The target is a zinc-binding domain-containing protein from Nitrososphaerota.

Target sequence: MIIGRVLDNEKRVKFDTDVFCTDCGKKVPGGLQTGESYYQTQEFLVELENFKKNYLCGVCRDKKRRN

Starting nanobody, numbered sequentially along the chain: QVQLVESGGGLVQPGGSLRLSCAASGFSLSSESVAYMGWFRQAPGQGLEAVAAIRRSDGSIYYADSVKGRFTISRDNSKNTLYLQMNSLRAEDTAVYYCAALITRYSGRITLTVYWGQGTLVTVSS

Predicted structure:
């Protein structure tokens, strides 16, 4: 899963962080990635925080879409 | 345990000044594990906005265009404290201001953790 952006031919940074489903608490699967130039930016911090606040695992996301 | 505590917020008239402080504990601001440290703000009903930050890798300083020339980020390593000097304040600067730190750990993989303070309210009103 890519957080933020990766430019063409840019090296990726593979990272772990603690993100949990906002409904059930299941931890996000490993293998998060971003661009090497991006993870050192303030935009990445904001985007990562928004991701943490809104993350739903597949099961919980599917329940929400069915109403 | 890592903790960030903001202080210095309050009510000020347009054109006034405030200095915010972010006292860090449980880690050193000068540690090489601190990749990025800065100030963010959120006005009521708005998204989170980056205001100013220091990147450890090259020492570069970021300012949002809306605050350039008015705000100055600094740190005092002996007090383990990050500062934001806010001058020529405007009504649109009204927000809760948060200190944040991006901590990286290397143990075969990169682990990223973002720590946030609880925020300090700045209100700019006549």
């Amino acid at each position: 899963m890519i957080i933020g952006r990766v430019l063409d031919n840019e090296k990726r940074v593979k990272f772990d962080t603690d993100v949990f489903c906002t409904d059930c608490g299941k931890k996000v699967p490993g293998g998060l990635q971003t661009g090497e130039s991006y993870y050192q930016t303030q935009e990445f911090l904001v985007e990562l925080e928004n991701f943490k606040k809104n993350y739903l695992c597949g099961v919980c996301r599917d329940k929400k879409r069915r109403n | 345990q890592v903790q960030l505590v903001e202080s210095g917020g309050g009510l000020v008239q347009p054109g006034g000044s405030l200095r915010l402080s972010c006292a860090a504990s449980g880690f050193s601001l000068s540690s090489e594990s601190v990749a990025y440290m800065g100030w963010f703000r959120q006005a009521p009903g708005q998204g989170l906005e980056a205001v100013a930050a220091i990147r450890r890798s090259d020492g570069s300083i970021y300012y949002a265009d809306s605050v350039k020339g008015r705000f100055t980020i600094s740190r005092d390593n002996s007090k383990n404290t990050l500062y934001l000097q806010m001058n020529s304040l405007r009504a649109e600067d009204t927000a809760v201001y948060y200190c944040a730190a991006l901590i990286t750990r290397y143990s075969g993989r990169i682990t990223l953790t973002v720590y946030w303070g609880q925020g300090t309210l700045v209100t700019v009103s006549s």

All structures and outcomes here are computed predictions that have not been verified by measurement.

Problem. Binder Leu112, in CDR3, packs against target Phe15 and Phe44, while its backbone hydrogen-bonds to Asp16 and Thr17. Does L112R strengthen or weaken the complex?

Solution. It is predicted to weaken it, so the parent sequence, the best so far, stays. No reliable binding pose emerges, probably because a charge is poorly suited to this aromatic patch.

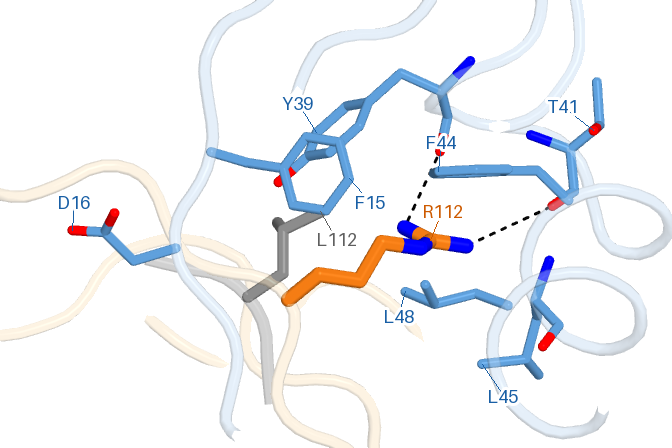
L112R near target Phe15 and Phe44, with the old side chain gray, the new one orange and target residues blue. These views use one predicted model apiece and draw its polar contacts as dashes; the text counts only contacts that most of the models share.

Problem. Binder Tyr62, in CDR2, rests against target Gln42. How does Y62N affect recognition of the target?

Solution. Predicted recognition is essentially the same, and the parent sequence stays. Asn62 only grazes Gln42, while binder Leu102 gains contact with target Gln40. The ring seems dispensable.

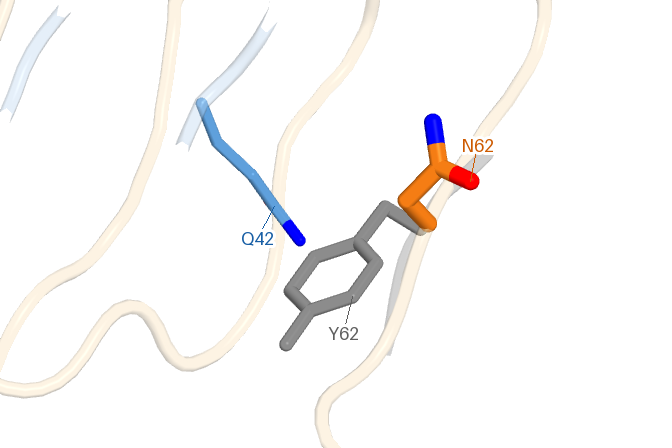
Y62N beside target Gln42.

Problem. Binder Arg109, in CDR3, forms a salt bridge with target Asp16. Might the R109D mutant bind more poorly?

Solution. No; binding is expected to be similar, and the edit is not kept. Asp109 pairs with target Lys14 instead, which may offset the lost bridge. Elsewhere, binder Leu48 and Leu102 gain packing, while Tyr36 loses its hydrogen bonds to target Gln42.

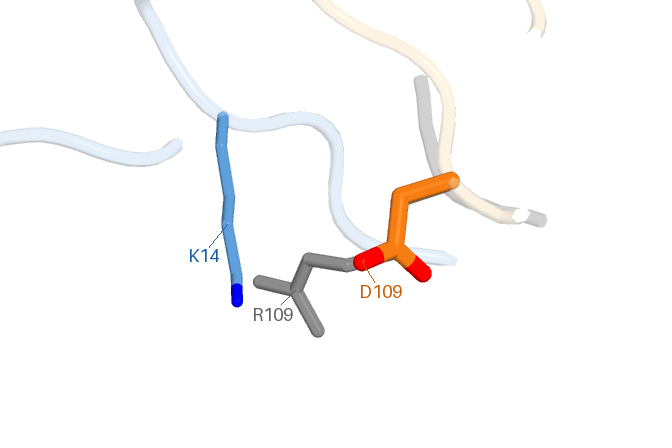
R109D near target Lys14, with the old binder laid onto the new pose.

Problem. Binder Tyr36, in CDR1, touches target Gln40, Thr41 and Leu45 and hydrogen-bonds to Gln42. Binder Leu112 lies against target Phe15 and Phe44. Is Y36N/L112K a gain, a loss or a wash?

Solution. A predicted loss, so the parent sequence stays. The mutant cannot be placed reliably. Lysine may share arginine's difficulty at 112, but this pair does not separate the edits.

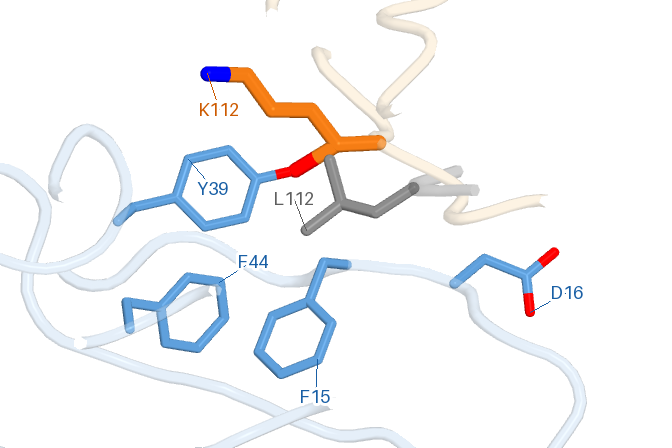
L112K near target Phe15, Tyr39 and Phe44.

Problem. Binder Arg55, in CDR2, touches target Gln40, and binder Val114, in CDR3, touches target Leu45. Is binding diminished in R55S/V114E?

Solution. Yes, predicted binding is diminished, and both edits are dropped. No convincing pose is found. A carboxylate against leucine is a plausible cause, though removing Arg55 may also matter.

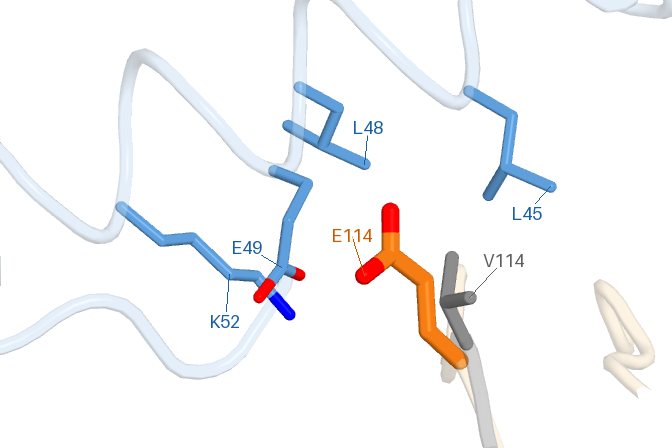
V114E near target Leu45, Leu48 and Glu49.

Problem. Binder Tyr62 meets target Gln42, and binder Leu112 meets target Phe15 and Phe44. Is Y62F/L112I a good or bad idea for binding?

Solution. A good idea: predicted affinity rises, and this becomes the parent sequence. Phe62 still meets Gln42. Ile112 keeps leucine's contacts and adds target Tyr39, while binder Leu102 reaches Phe44. Isoleucine's branching may fit the aromatic patch better, although neither edit is tested alone.

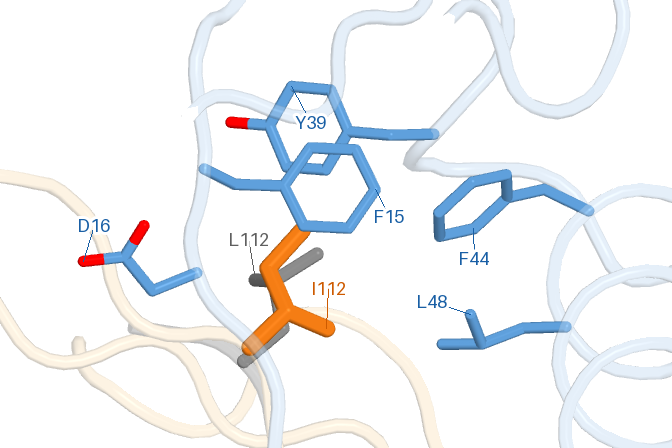
L112I near target Phe15, Tyr39 and Phe44.

Problem. Binder Ile112 now nestles against target Phe15, Tyr39 and Phe44. Does I112R strengthen or weaken the complex?

Solution. It greatly weakens the modelled complex and is discarded. Arginine again yields no dependable pose, probably because burying its charge among these rings is costly.

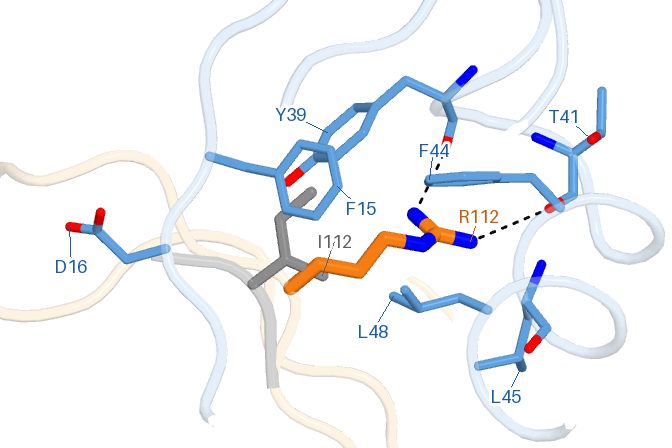
I112R near target Phe15, Tyr39 and Phe44.

Problem. Binder Tyr106, in CDR3, has no consistent contact with the target. What does Y106R do to recognition?

Solution. Computed recognition looks much the same, so the parent sequence stays. Arg106 merely brushes target Tyr39, suggesting a peripheral position.

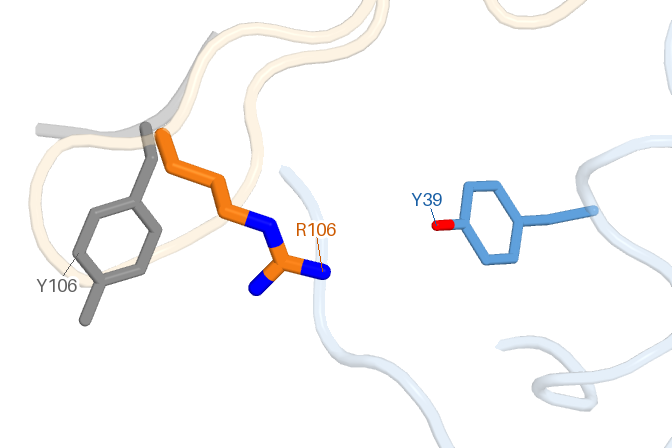
Y106R beside target Tyr39.

Problem. Binder Ile110, in CDR3, touches target Phe15 and pairs backbone to backbone with Asp16. Might the I110L mutant bind more poorly?

Solution. No; it is predicted to bind better and becomes the parent sequence. Leu110 keeps both interactions and adds target Tyr39. Branching farther from the backbone probably helps it reach that ring.

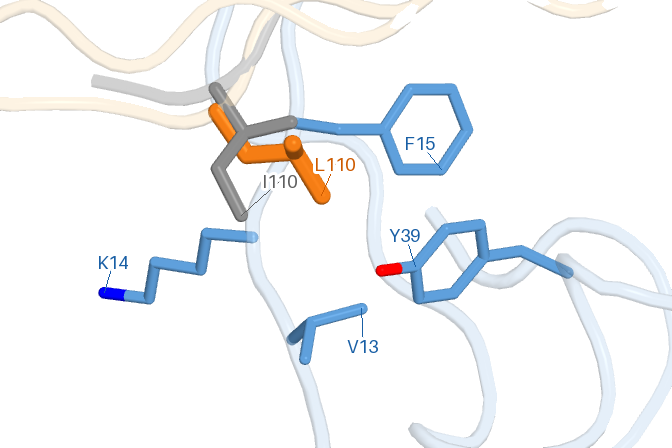
I110L near target Val13, Phe15 and Tyr39.

Problem. Binder Leu110 contacts target Phe15 and Tyr39, and binder Val114 contacts target Leu45. A quick check on L110Y/V114M: gain, loss or wash?

Solution. A large predicted loss, and neither edit is kept. The pose becomes uncertain. Both side chains grow, so either or both may crowd the interface.

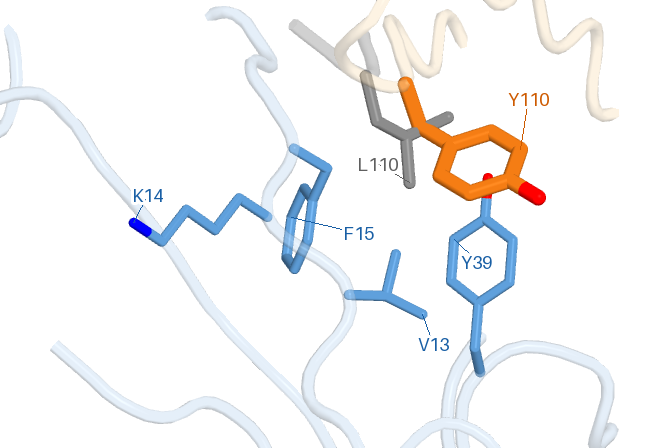
L110Y near target Val13, Phe15 and Tyr39.

Problem. Binder Arg55 leans on target Gln40, and binder Arg109 forms a salt bridge with target Asp16. Is binding diminished in R55Y/R109K?

Solution. Yes, modelled binding is diminished, so the parent sequence stays. Lys109 preserves the bridge, and Tyr55 hydrogen-bonds to target Gln42. However, target Gln40 loses contact with binder residues 36, 55 and 57. That disruption may explain the result, though neither edit is isolated.

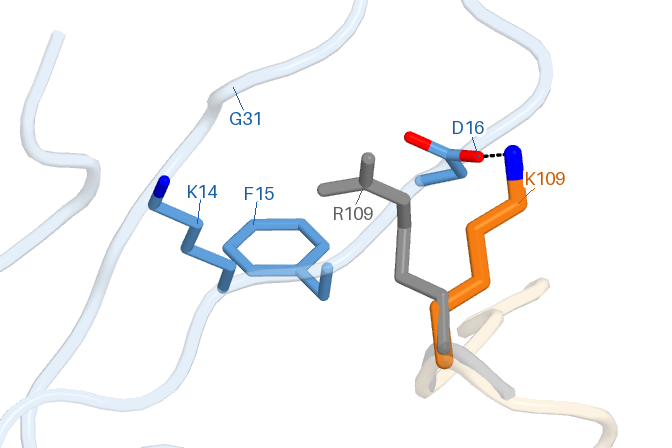
R109K near target Lys14 and Asp16.

Problem. Binder Ile112 sits against target Phe15, Tyr39 and Phe44. Is I112H a good or bad idea for binding?

Solution. A bad idea: predicted binding drops sharply, and isoleucine stays. No trustworthy pose remains. Histidine's flat, polar ring seems a poor substitute for an aliphatic side chain here.

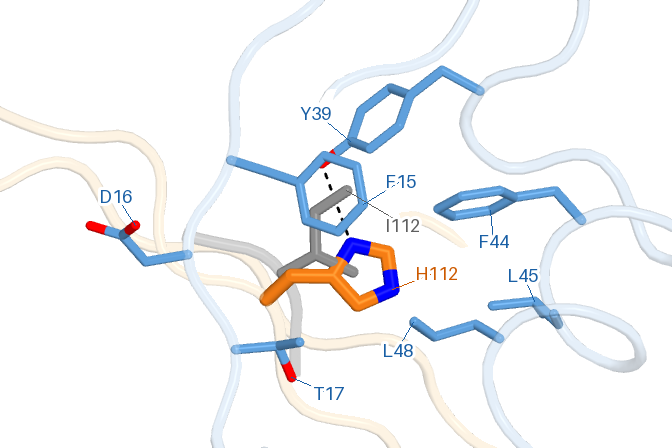
I112H near target Phe15, Tyr39 and Phe44.

Problem. Binder Val114 touches Leu45 on the target's helix. Does V114W strengthen or weaken the complex?

Solution. It is predicted to weaken it severely, so valine stays. The mutant has no well-defined pose. Since tryptophan is also hydrophobic, its bulk is the likely problem.

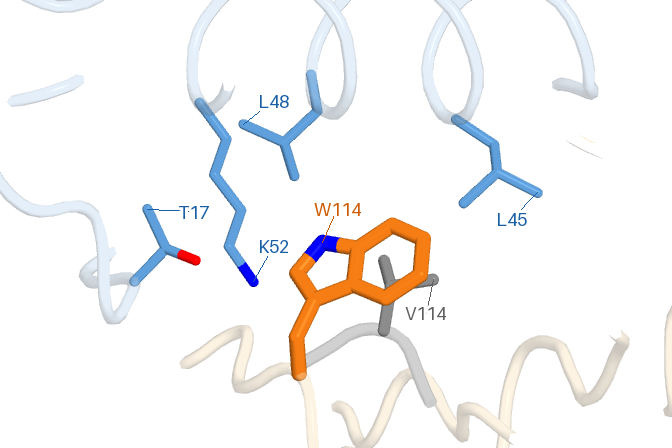
V114W near target Thr17, Leu45 and Leu48.

Problem. Binder Leu110 spans target Phe15 and Tyr39. How does L110V affect recognition?

Solution. Predicted recognition suffers, and leucine stays. Val110 retains Phe15 and the backbone bond to target Asp16 but misses Tyr39, as isoleucine does. This supports the idea that leucine's reach matters.

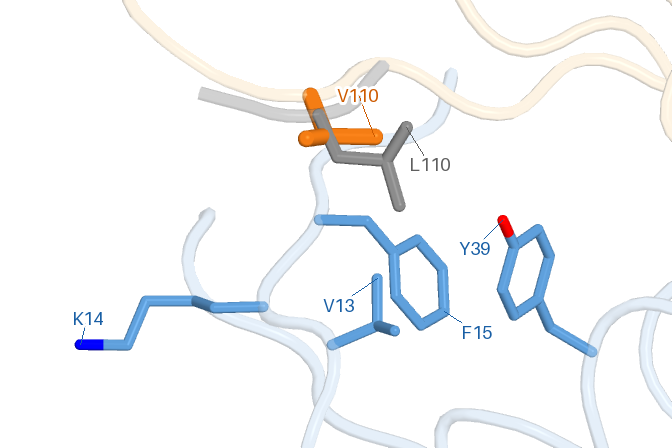
L110V near target Phe15 and Tyr39.

Problem. Binder Tyr36 covers target Gln40, Thr41, Gln42 and Leu45, hydrogen-bonding to Gln42. Might the Y36N mutant bind more poorly?

Solution. No; better binding is expected, and it becomes the parent sequence. Asn36 packs against target Gln40 and hydrogen-bonds to its backbone. Binder Ala35 and Leu102 also meet Gln40, though Ser57 loses its bond there, and binder Ala100 reaches target Leu45. A smaller side chain may let its neighbours settle closer. This points to lysine as the trouble in Y36N/L112K, although the parent sequence differs.

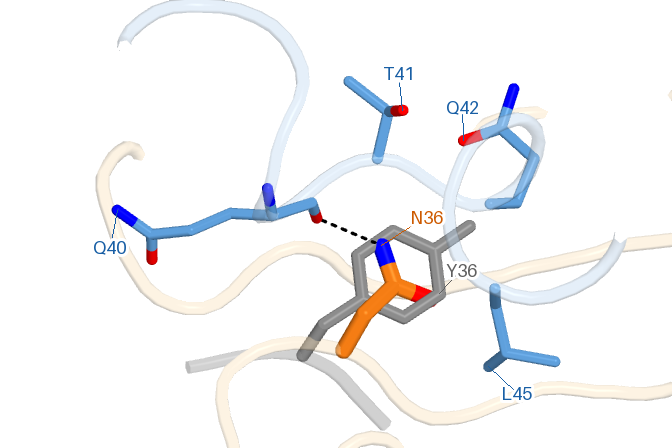
Y36N near target Gln40, Thr41, Gln42 and Leu45.

Problem. Binder Asn36 bonds to the backbone of target Gln40, while binder Ala53, in CDR2, scarcely reaches target Gln42. Is N36T/A53Y a good or bad idea?

Solution. A bad idea: computed binding falls steeply, and the parent sequence stays. Thr36 lacks the hydrogen bond. Tyr53 presses against Gln42, while binder Phe62, Leu102 and Leu110 lose contact with target Gln42, Gln40 and Tyr39, respectively. The lost bond, the added bulk or both could be responsible.

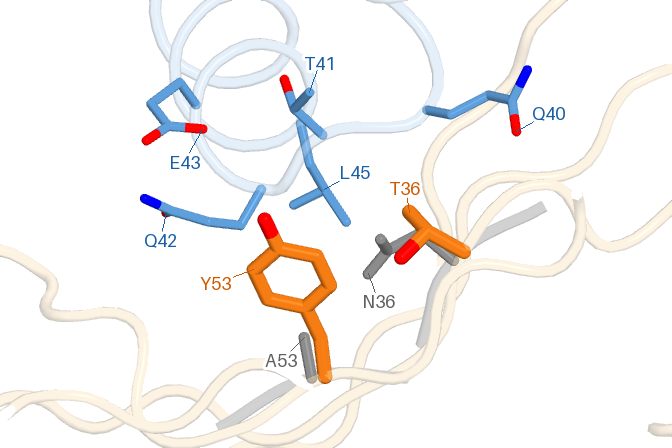
N36T/A53Y near target Gln40, Thr41, Gln42 and Leu45.

The best design overall carries Y36N/Y62F/I110L/L112I: QVQLVESGGGLVQPGGSLRLSCAASGFSLSSESVANMGWFRQAPGQGLEAVAAIRRSDGSIFYADSVKGRFTISRDNSKNTLYLQMNSLRAEDTAVYYCAALITRYSGRLTITVYWGQGTLVTVSS

It ranks far above the start in the predictions, with moderate confidence in its modelled interface.

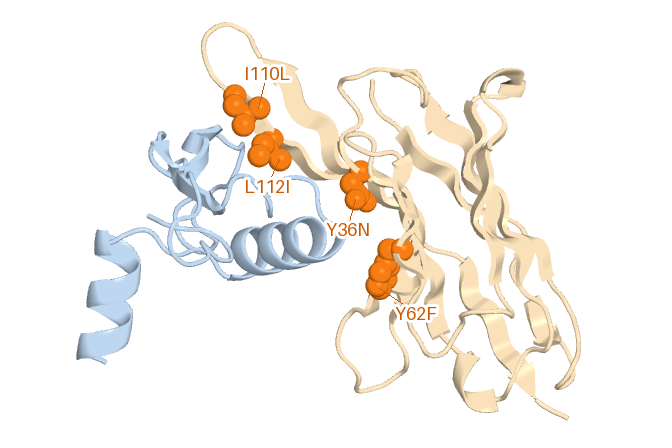
The final complex, with the target pale blue, the binder pale orange and side chains that differ from the start as orange spheres.

Against this target, the predictions favor a CDR3 that pairs its backbone with target Asp16 and presents aliphatic side chains of fitting size. Binder Leu110 and Ile112 cover the aromatic patch of target Phe15, Tyr39 and Phe44, while binder Val114 meets target Leu45 and Leu48. Binder framework residues Phe40 and Trp116, never varied here, also lie against the target's helix.

Near target Gln40 and Gln42, the predictions favor a compact, hydrogen-bonding asparagine at binder position 36, while positions 62, 106 and 109 appear more tolerant. They disfavor charged or polar side chains at 112, a shorter one at 110 and a bulky one at 114. Charge at 114 and tyrosine at 53, 55 or 110 also look risky, though that evidence comes only from paired edits.